# Recognition of a DUF386 protein by a nanobody

The target is a DUF386 domain-containing protein from Oceanispirochaeta. The surface covered by the nanobody combines a short acidic helix, several polar loops and a stretch of strands, with lysines and a few hydrophobic side chains among them. All structures here are computed, and each change in binding is a prediction rather than a measurement.

Target sequence: MILDTMAQAARYEAIHPRFKAAFDFIRNTDLSAIEVGRYEIDGTDVFALVQSYPSKAIEEKVFEAHKNYIDIQYIIEGVEMMGYTLPEKLTVQTPYNPEKDCEFYDHAEMTECIVESGTYAIFFPEDPHKPGCTVSGKAASNVKKLVLKIKL

Starting nanobody sequence: EVQLVESGGGLVQAGGSLRLSCAASGRILDDYLMGWFRQAPGKERTFVARISWSTGSTYYADSVKGRFTISRDNAKNTVYLQMNSLKPEDTAIYYCAAAPASYRGNERDYWGQGTQVTVSS

The predicted pose of the binder on its target:
Amino acid sequence: MILDTMAQAARYEAIHPRFKAAFDFIRNTDLSAIEVGRYEIDGTDVFALVQSYPSKAIEEKVFEAHKNYIDIQYIIEGVEMMGYTLPEKLTVQTPYNPEKDCEFYDHAEMTECIVESGTYAIFFPEDPHKPGCTVSGKAASNVKKLVLKIKL
Amino acid sequence: EVQLVESGGGLVQAGGSLRLSCAASGRILDDYLMGWFRQAPGKERTFVARISWSTGSTYYADSVKGRFTISRDNAKNTVYLQMNSLKPEDTAIYYCAAAPASYRGNERDYWGQGTQVTVSS
């Protein structure tokens, strides 16, 4: 997994041909004005989900992973904690759903990554993550988030 | 739309038991987590327990582990909280909730209006 800012985004464009299209969407879009929804960037190969929600307690959330897409999760407004752990530490809670490209896992000991407005995390298929958590010791935050999906 | 209605709250002596029910109207999707939360007077709402709607996998707050049991009956569209060995610190309004495990579009959270549980010493 990667945690970084847009200032460093160009270095990750060498990882996969489609990363540039995903980061260019961030560069070229008025994210403060974008509405919740799904946006096609390159058909189903690169698309964005814009989400808005209150952050939740760690205990309410589950780990998730994806098989067919890389996630770039960019925080537009607010702040959340995204939990990260190695896949071998996890137990399947909800089996893989190919329609949603998602598998869910029970809680395990994790690294807490605080992701603030203007920062992003990159999660590859081997990077299970628990997004949308309230930062420990803080009140819930209203989060506006961009999730860029990059097909492998 | 899903509506959640809690029942089974009341007054109970310390060491006693209560069973809360949460009846859902409308379809609960397979990737939803059903849960119980509580709010003591003057405190923030806190997590109690959750259950996966599809698999029945459970998770509990440390403060209730071993005393409370969450369960579901998919055929009755209902979630339960069996509360045993009740303590005065369990006194709160108990809320039922349903939320998607992951937000992927227009998924939304659902909350009940709550049921009061009072544990007297």

Residues are numbered sequentially along each chain, without an antibody numbering scheme. At the outset, the binder's framework residues Phe37 and Phe47 rest on the target's helix at Glu59 and Glu60. CDR2 reaches target Glu59, Gln93, Asp106 and His107, while CDR1 and CDR3 meet Val62, Phe104 and two lysines. Each mutant is compared with the parent sequence, meaning the best design up to that point.

## Phenylalanine in place of Ser54 and Tyr59

Phenylalanine in place of both Ser54 and Tyr59, in the binder's CDR2, is predicted to be damaging. Ser54 only grazes target Thr94, whereas Phe54 lies against Pro95. Phe59 keeps the tyrosine's packing with target Glu59 and His107. These contacts do not explain the setback, and neither substitution can be singled out.

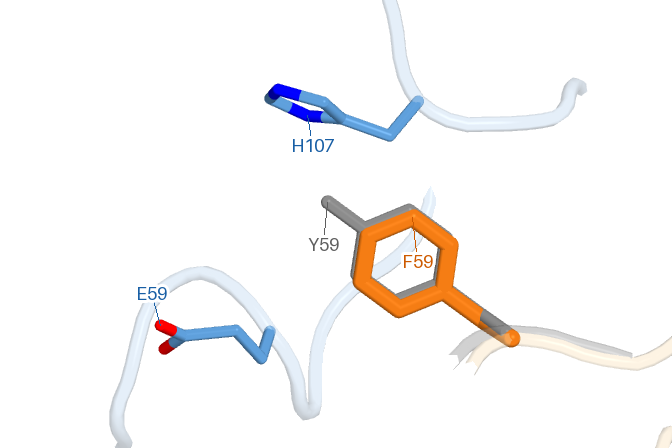
Phenylalanine in place of binder Tyr59 beside target Glu59 and His107, with the old side chain gray, the new one orange and target residues blue. Only one of the repeated predictions is pictured each time, with dashes for its possible hydrogen bonds; some don't hold up in repeat predictions, and the text doesn't count them.

## Glutamate in place of Asp31

Glutamate in place of Asp31, in CDR1, is predicted to be tolerated. Both acids form a salt bridge with target Lys100, and the longer glutamate also packs against it. The flexible lysine can presumably accommodate either length. The parent sequence keeps aspartate.

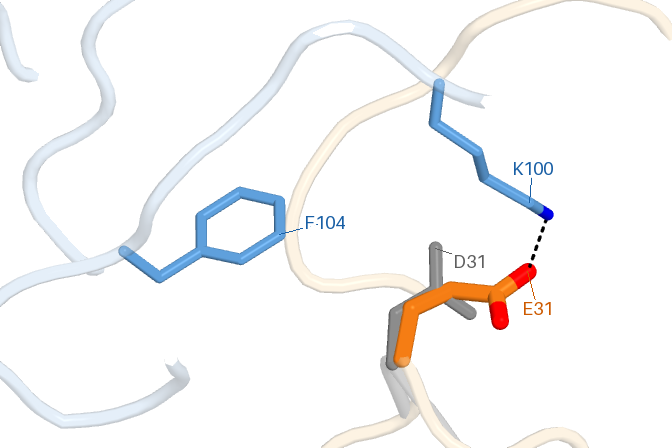
Glutamate in place of binder Asp31, with target Lys100 and Phe104.

## Tryptophan in place of Ala99

Tryptophan in place of Ala99, in CDR3, is computed to be favorable. Alanine hardly reaches target Lys56, but tryptophan packs against both Lys56 and Glu60 and hydrogen-bonds to the Glu60 backbone. Charged side chains have hydrocarbon stems, and an indole seems well suited to covering them while offering its NH to a carbonyl. Trp99 enters the parent sequence.

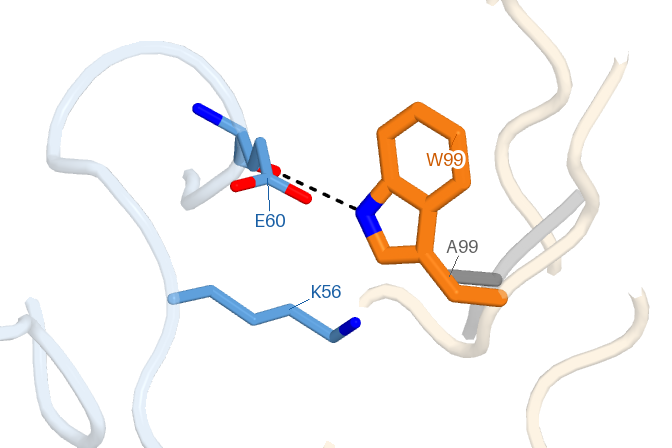
Tryptophan in place of binder Ala99, with target Lys56 and Glu60.

## Threonine in place of Ser52

With threonine in place of Ser52, in CDR2, the change is predicted to be helpful. Serine merely brushes the target loop at Gln93 and Thr94; threonine packs on Gln93 and hydrogen-bonds to it. The added methyl group may both fill space and steady the hydroxyl. Thr52 is carried forward.

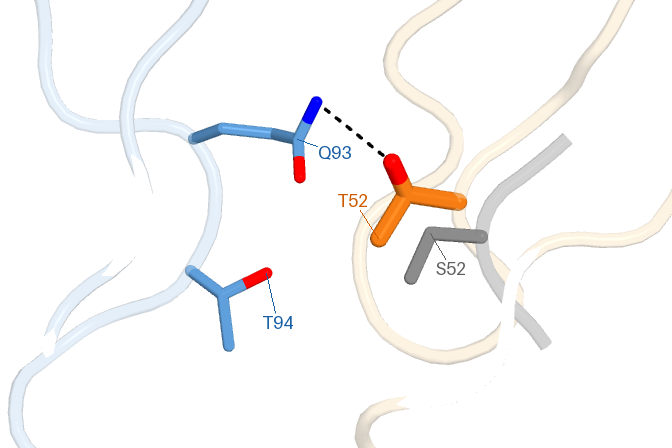
Threonine in place of binder Ser52, with target Gln93 and Thr94.

## Serine in place of Tyr59

Serine in place of the binder's Tyr59 is predicted to be harmful. The ring's packing with target Glu59 and His107 disappears, and serine finds no lasting partner. Binder Arg50 also loses its hydrogen bonds to the backbone of target Glu59 and Lys61, suggesting that the tyrosine supports neighboring contacts as well as its own.

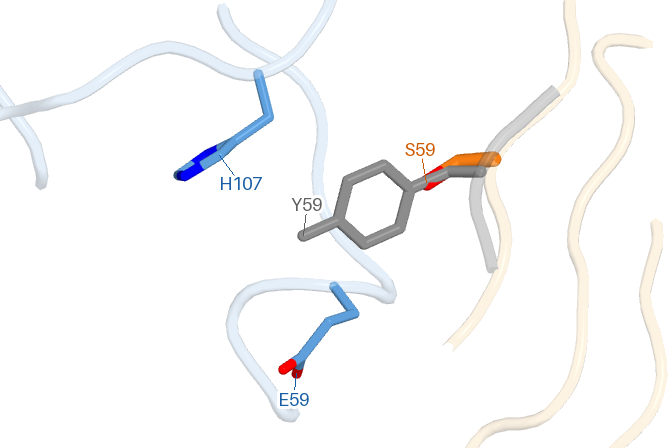
Serine in place of binder Tyr59, with target Glu59 and His107.

## Isoleucine in place of Ala101

Isoleucine in place of Ala101, in CDR3, is predicted to be harmless but brings no gain. It keeps alanine's contact with target Phe104 and adds Val62, while binder Thr55 loses its hydrogen bond to the Gln93 backbone of the target. Gain and loss may cancel, and alanine stays.

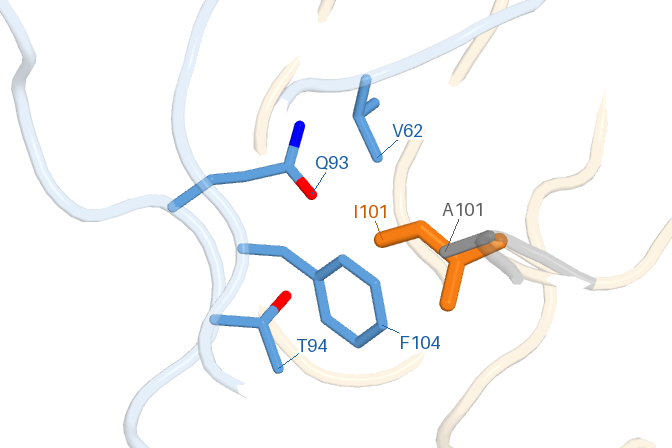
Isoleucine in place of binder Ala101, with target Val62, Gln93, Thr94 and Phe104.

## Proline in place of Tyr59

Proline in place of the binder's Tyr59 is computed to be unfavorable. It scarcely meets target Glu59 and leaves His107 altogether. Binder Ser57 stops packing on target Gln93, and CDR3 contacts gained with target Tyr53 and Lys56 do not compensate. As with serine, loss of the ring is a likely cause, and proline may also strain the backbone.

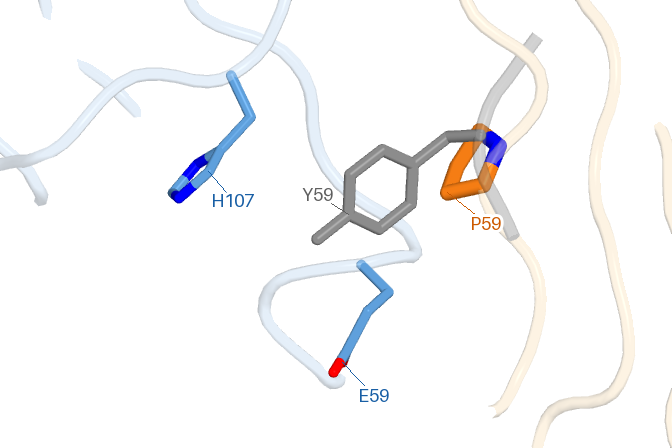
Proline in place of binder Tyr59, with target Glu59 and His107.

## Glutamine in place of Ala101

Glutamine in place of the binder's Ala101 is predicted to be advantageous. Like isoleucine, it extends the packing from target Phe104 to Val62, but it also hydrogen-bonds to Thr94. The comparison suggests that this site rewards a hydrocarbon stem with a polar tip more than bulk alone. Gln101 joins the parent sequence.

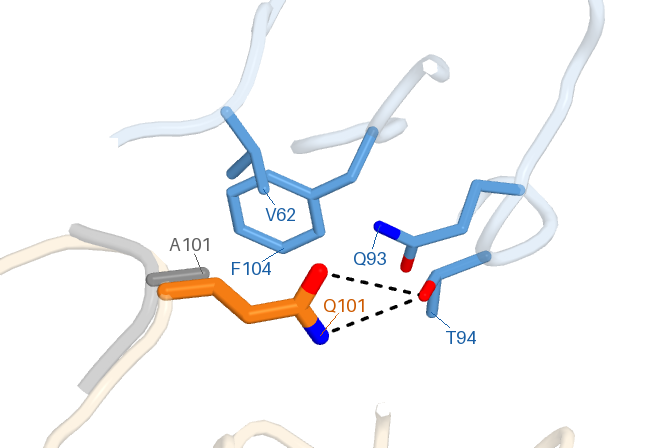
Glutamine in place of binder Ala101, with target Val62, Gln93, Thr94 and Phe104.

## Serine in place of Tyr103

Serine in place of Tyr103, in CDR3, is predicted to be tolerated. The ring's packing on target Lys56 is lost, but the backbone hydrogen bond to target Gln51, which needs no particular side chain, survives. Elsewhere, binder Trp99 packs on Lys56 and Thr55 on target Thr94, while binder Ser102 releases target Glu64. The ring appears dispensable, though the parent sequence is unchanged.

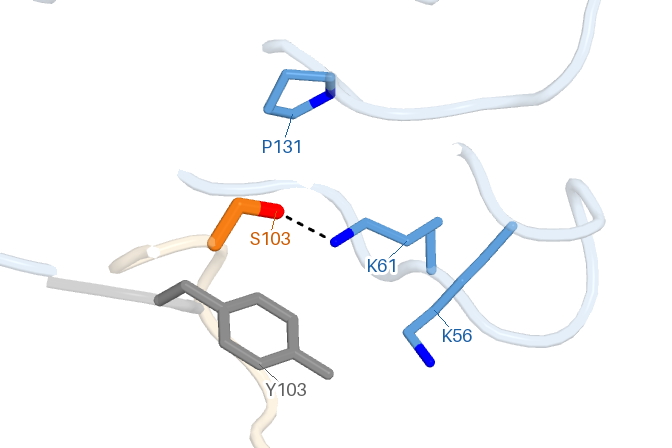
Serine in place of binder Tyr103, with target Lys56, Lys61 and Pro131.

## Valine in place of Asp31

For valine in place of the binder's Asp31, the computed effect is unfavorable. Valine touches target Lys100 but cannot form the salt bridge, and binder Gln101 loses contact with target Val62. Since glutamate is tolerated here, negative charge is probably what matters.

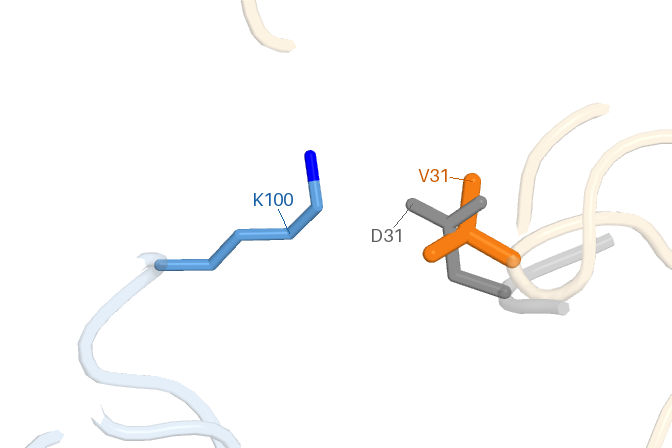
Valine in place of binder Asp31, with target Lys100.

## Glutamate in place of Asp109

Glutamate in place of Asp109, in CDR3, is predicted to be harmless. The salt bridge with target Lys56 persists, although binder Tyr103 no longer packs on that lysine. Here too, either acid seems to serve, and aspartate is retained.

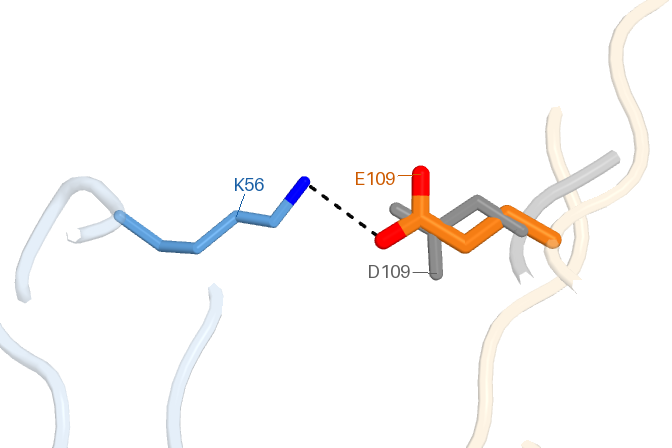
Glutamate in place of binder Asp109, with target Lys56.

## Leucine in place of Ser57

Leucine in place of Ser57, in CDR2, is predicted to be damaging. Both residues pack on target Gln93, but only serine hydrogen-bonds to Asp106. Leaving that carboxylate beside a purely nonpolar side chain may contribute to the loss.

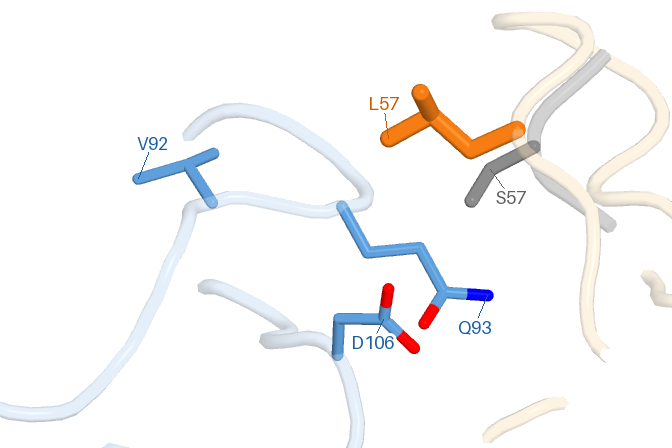
Leucine in place of binder Ser57, with target Val92, Gln93 and Asp106.

## Tyrosine in place of Ser54 and Ser57

Tyrosine in place of both Ser54 and Ser57 of the binder is predicted to be tolerated, and the pair is not adopted. Tyr54 gives up serine's faint contact with target Thr94. Tyr57 still packs on target Gln93 but lacks the bond to Asp106, and binder Thr52 loses its bond to Gln93. The contacts do not explain why this costs so little, but the Asp106 bond is evidently not essential in every setting.

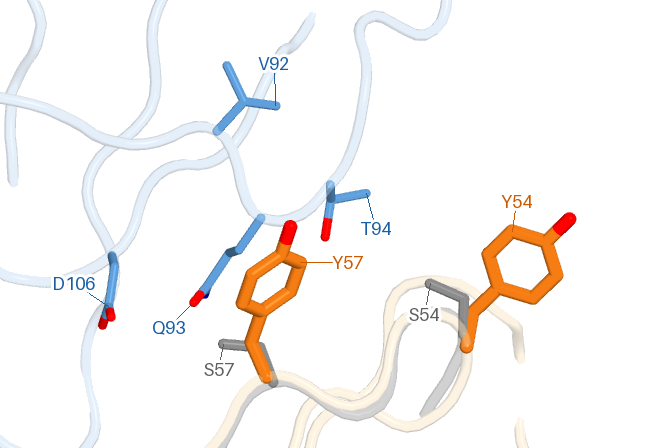
Tyrosine in place of binder Ser54 and Ser57, with target Val92, Gln93, Thr94 and Asp106.

## Asparagine in place of Arg50

Asparagine in place of Arg50, in CDR2, is predicted to be severely damaging. Arginine hydrogen-bonds to the backbone of target Glu59, whereas the shorter asparagine only skims Glu59 and Gln93. Binder Tyr59 also slips off target Glu59, and Gln101 gains a bond to target Gln93 as Thr52 loses one. Arginine's reach, and perhaps its positive charge beside the acidic helix, seems to hold this region together.

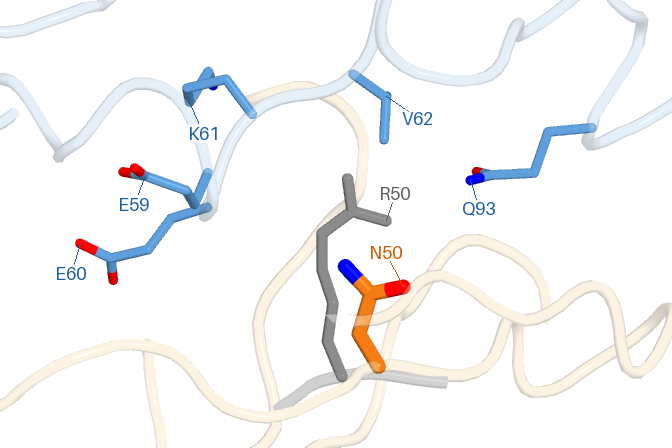
Asparagine in place of binder Arg50, with target Glu59, Glu60, Lys61, Val62 and Gln93.

## Leucine in place of Thr55 and glutamine in place of Ser57

Leucine in place of Thr55 together with glutamine in place of Ser57, both in CDR2, is computed to be strongly unfavorable. Leu55 trades a hydrogen bond to the backbone of target Gln93 for packing. Gln57 touches target Gln93 and Asp106 but bonds to the Val92 backbone instead of Asp106. Binder Arg50 gains a salt bridge with Asp106, and Trp99 packs on target Lys56. The two original hydroxyl bonds may be worth more than these gains, but the contacts neither account for so large a loss nor separate the substitutions.

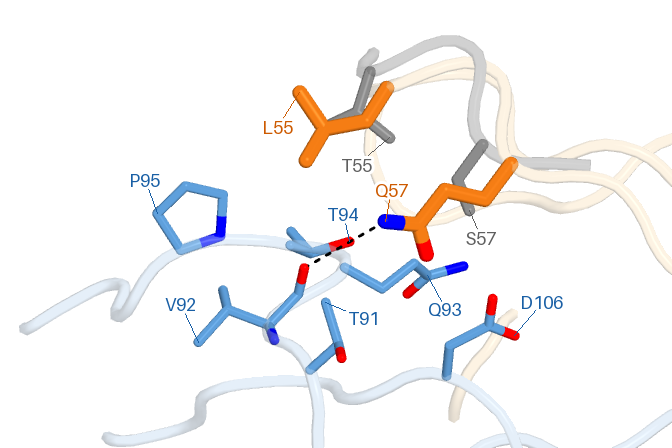
Leucine in place of binder Thr55 and glutamine in place of Ser57, with target Val92, Gln93, Thr94 and Asp106.

## Serine in place of Tyr103 and glutamate in place of Arg104

Serine in place of Tyr103 combined with glutamate in place of Arg104, in CDR3, is predicted to be advantageous. Arg104 lies near the like charge of target Lys149. Glu104 turns that encounter into a salt bridge, packs on Lys149 and Leu49, and hydrogen-bonds to His66, although it sits near the target's acidic Glu64 and Asp71.

Ser103 gives up the packing on target Lys56, keeps the backbone bond to Gln51, and bonds to Glu64 through both backbone and side chain as binder Ser102 lets go. Because Ser103 alone makes little difference, the charge reversal probably supplies the gain, possibly with help from the smaller neighbor. Both substitutions are kept.

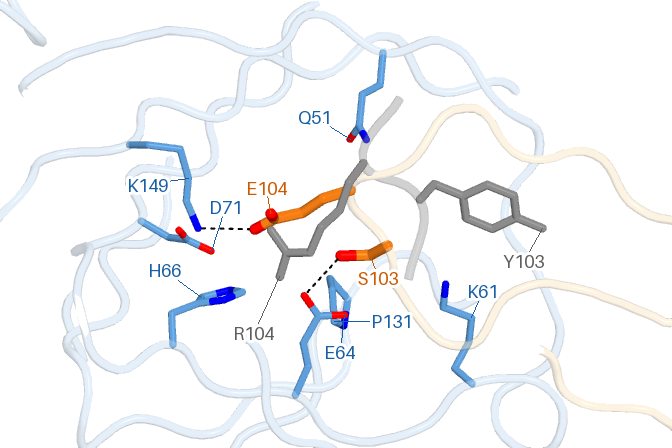
Glutamate in place of binder Arg104 and serine in place of Tyr103, with target Gln51, Glu64, His66, Asp71 and Lys149.

## Leucine in place of Gly105

Leucine in place of Gly105, in CDR3, is predicted to be harmless. Glycine has only a glancing contact with target Gln51, and leucine makes no persistent one, so the added bulk apparently goes unused. Glycine remains.

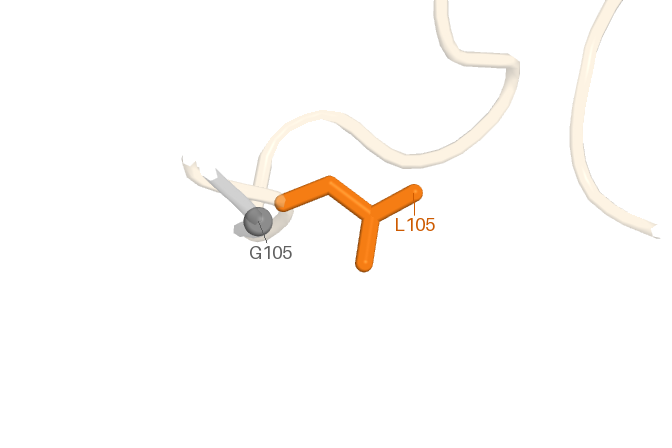
Leucine in place of binder Gly105, with no target residue near enough to be drawn.

## The resulting complex

The best design carries Thr52, Trp99, Gln101, Ser103 and Glu104. It is predicted to bind far better than the starting nanobody, and its interface is modelled with confidence.

Final nanobody sequence: EVQLVESGGGLVQAGGSLRLSCAASGRILDDYLMGWFRQAPGKERTFVARITWSTGSTYYADSVKGRFTISRDNAKNTVYLQMNSLKPEDTAIYYCAAWPQSSEGNERDYWGQGTQVTVSS

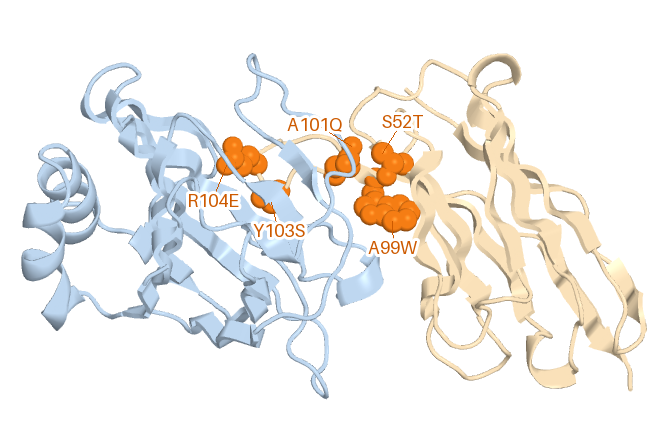
The whole final complex, with the target pale blue, the binder pale orange and the side chains that differ from the start shown as orange spheres.

## What this target asks of a binder

At the target's acidic helix, the predictions favor a long hydrogen-bond donor, binder Arg50, flanked by aromatic residues: Tyr59, Trp99 and the framework phenylalanines. Along the target loop at Gln93 and Thr94, they favor small hydroxyl side chains at binder positions 52, 55 and 57, though a double tyrosine mutant at 54 and 57 is tolerated. Binder position 101 does best with glutamine, which covers target Val62 and Phe104 while bonding to Thr94.

The favored partners for target Lys100, Lys56 and Lys149 are acids at binder positions 31, 109 and 104, respectively, with serine sufficient at 103. The predictions argue against shortening binder Arg50, removing the ring at 59, placing a positive charge beside target Lys149, or exchanging the polar contacts at binder positions 31 and 57 for aliphatic bulk.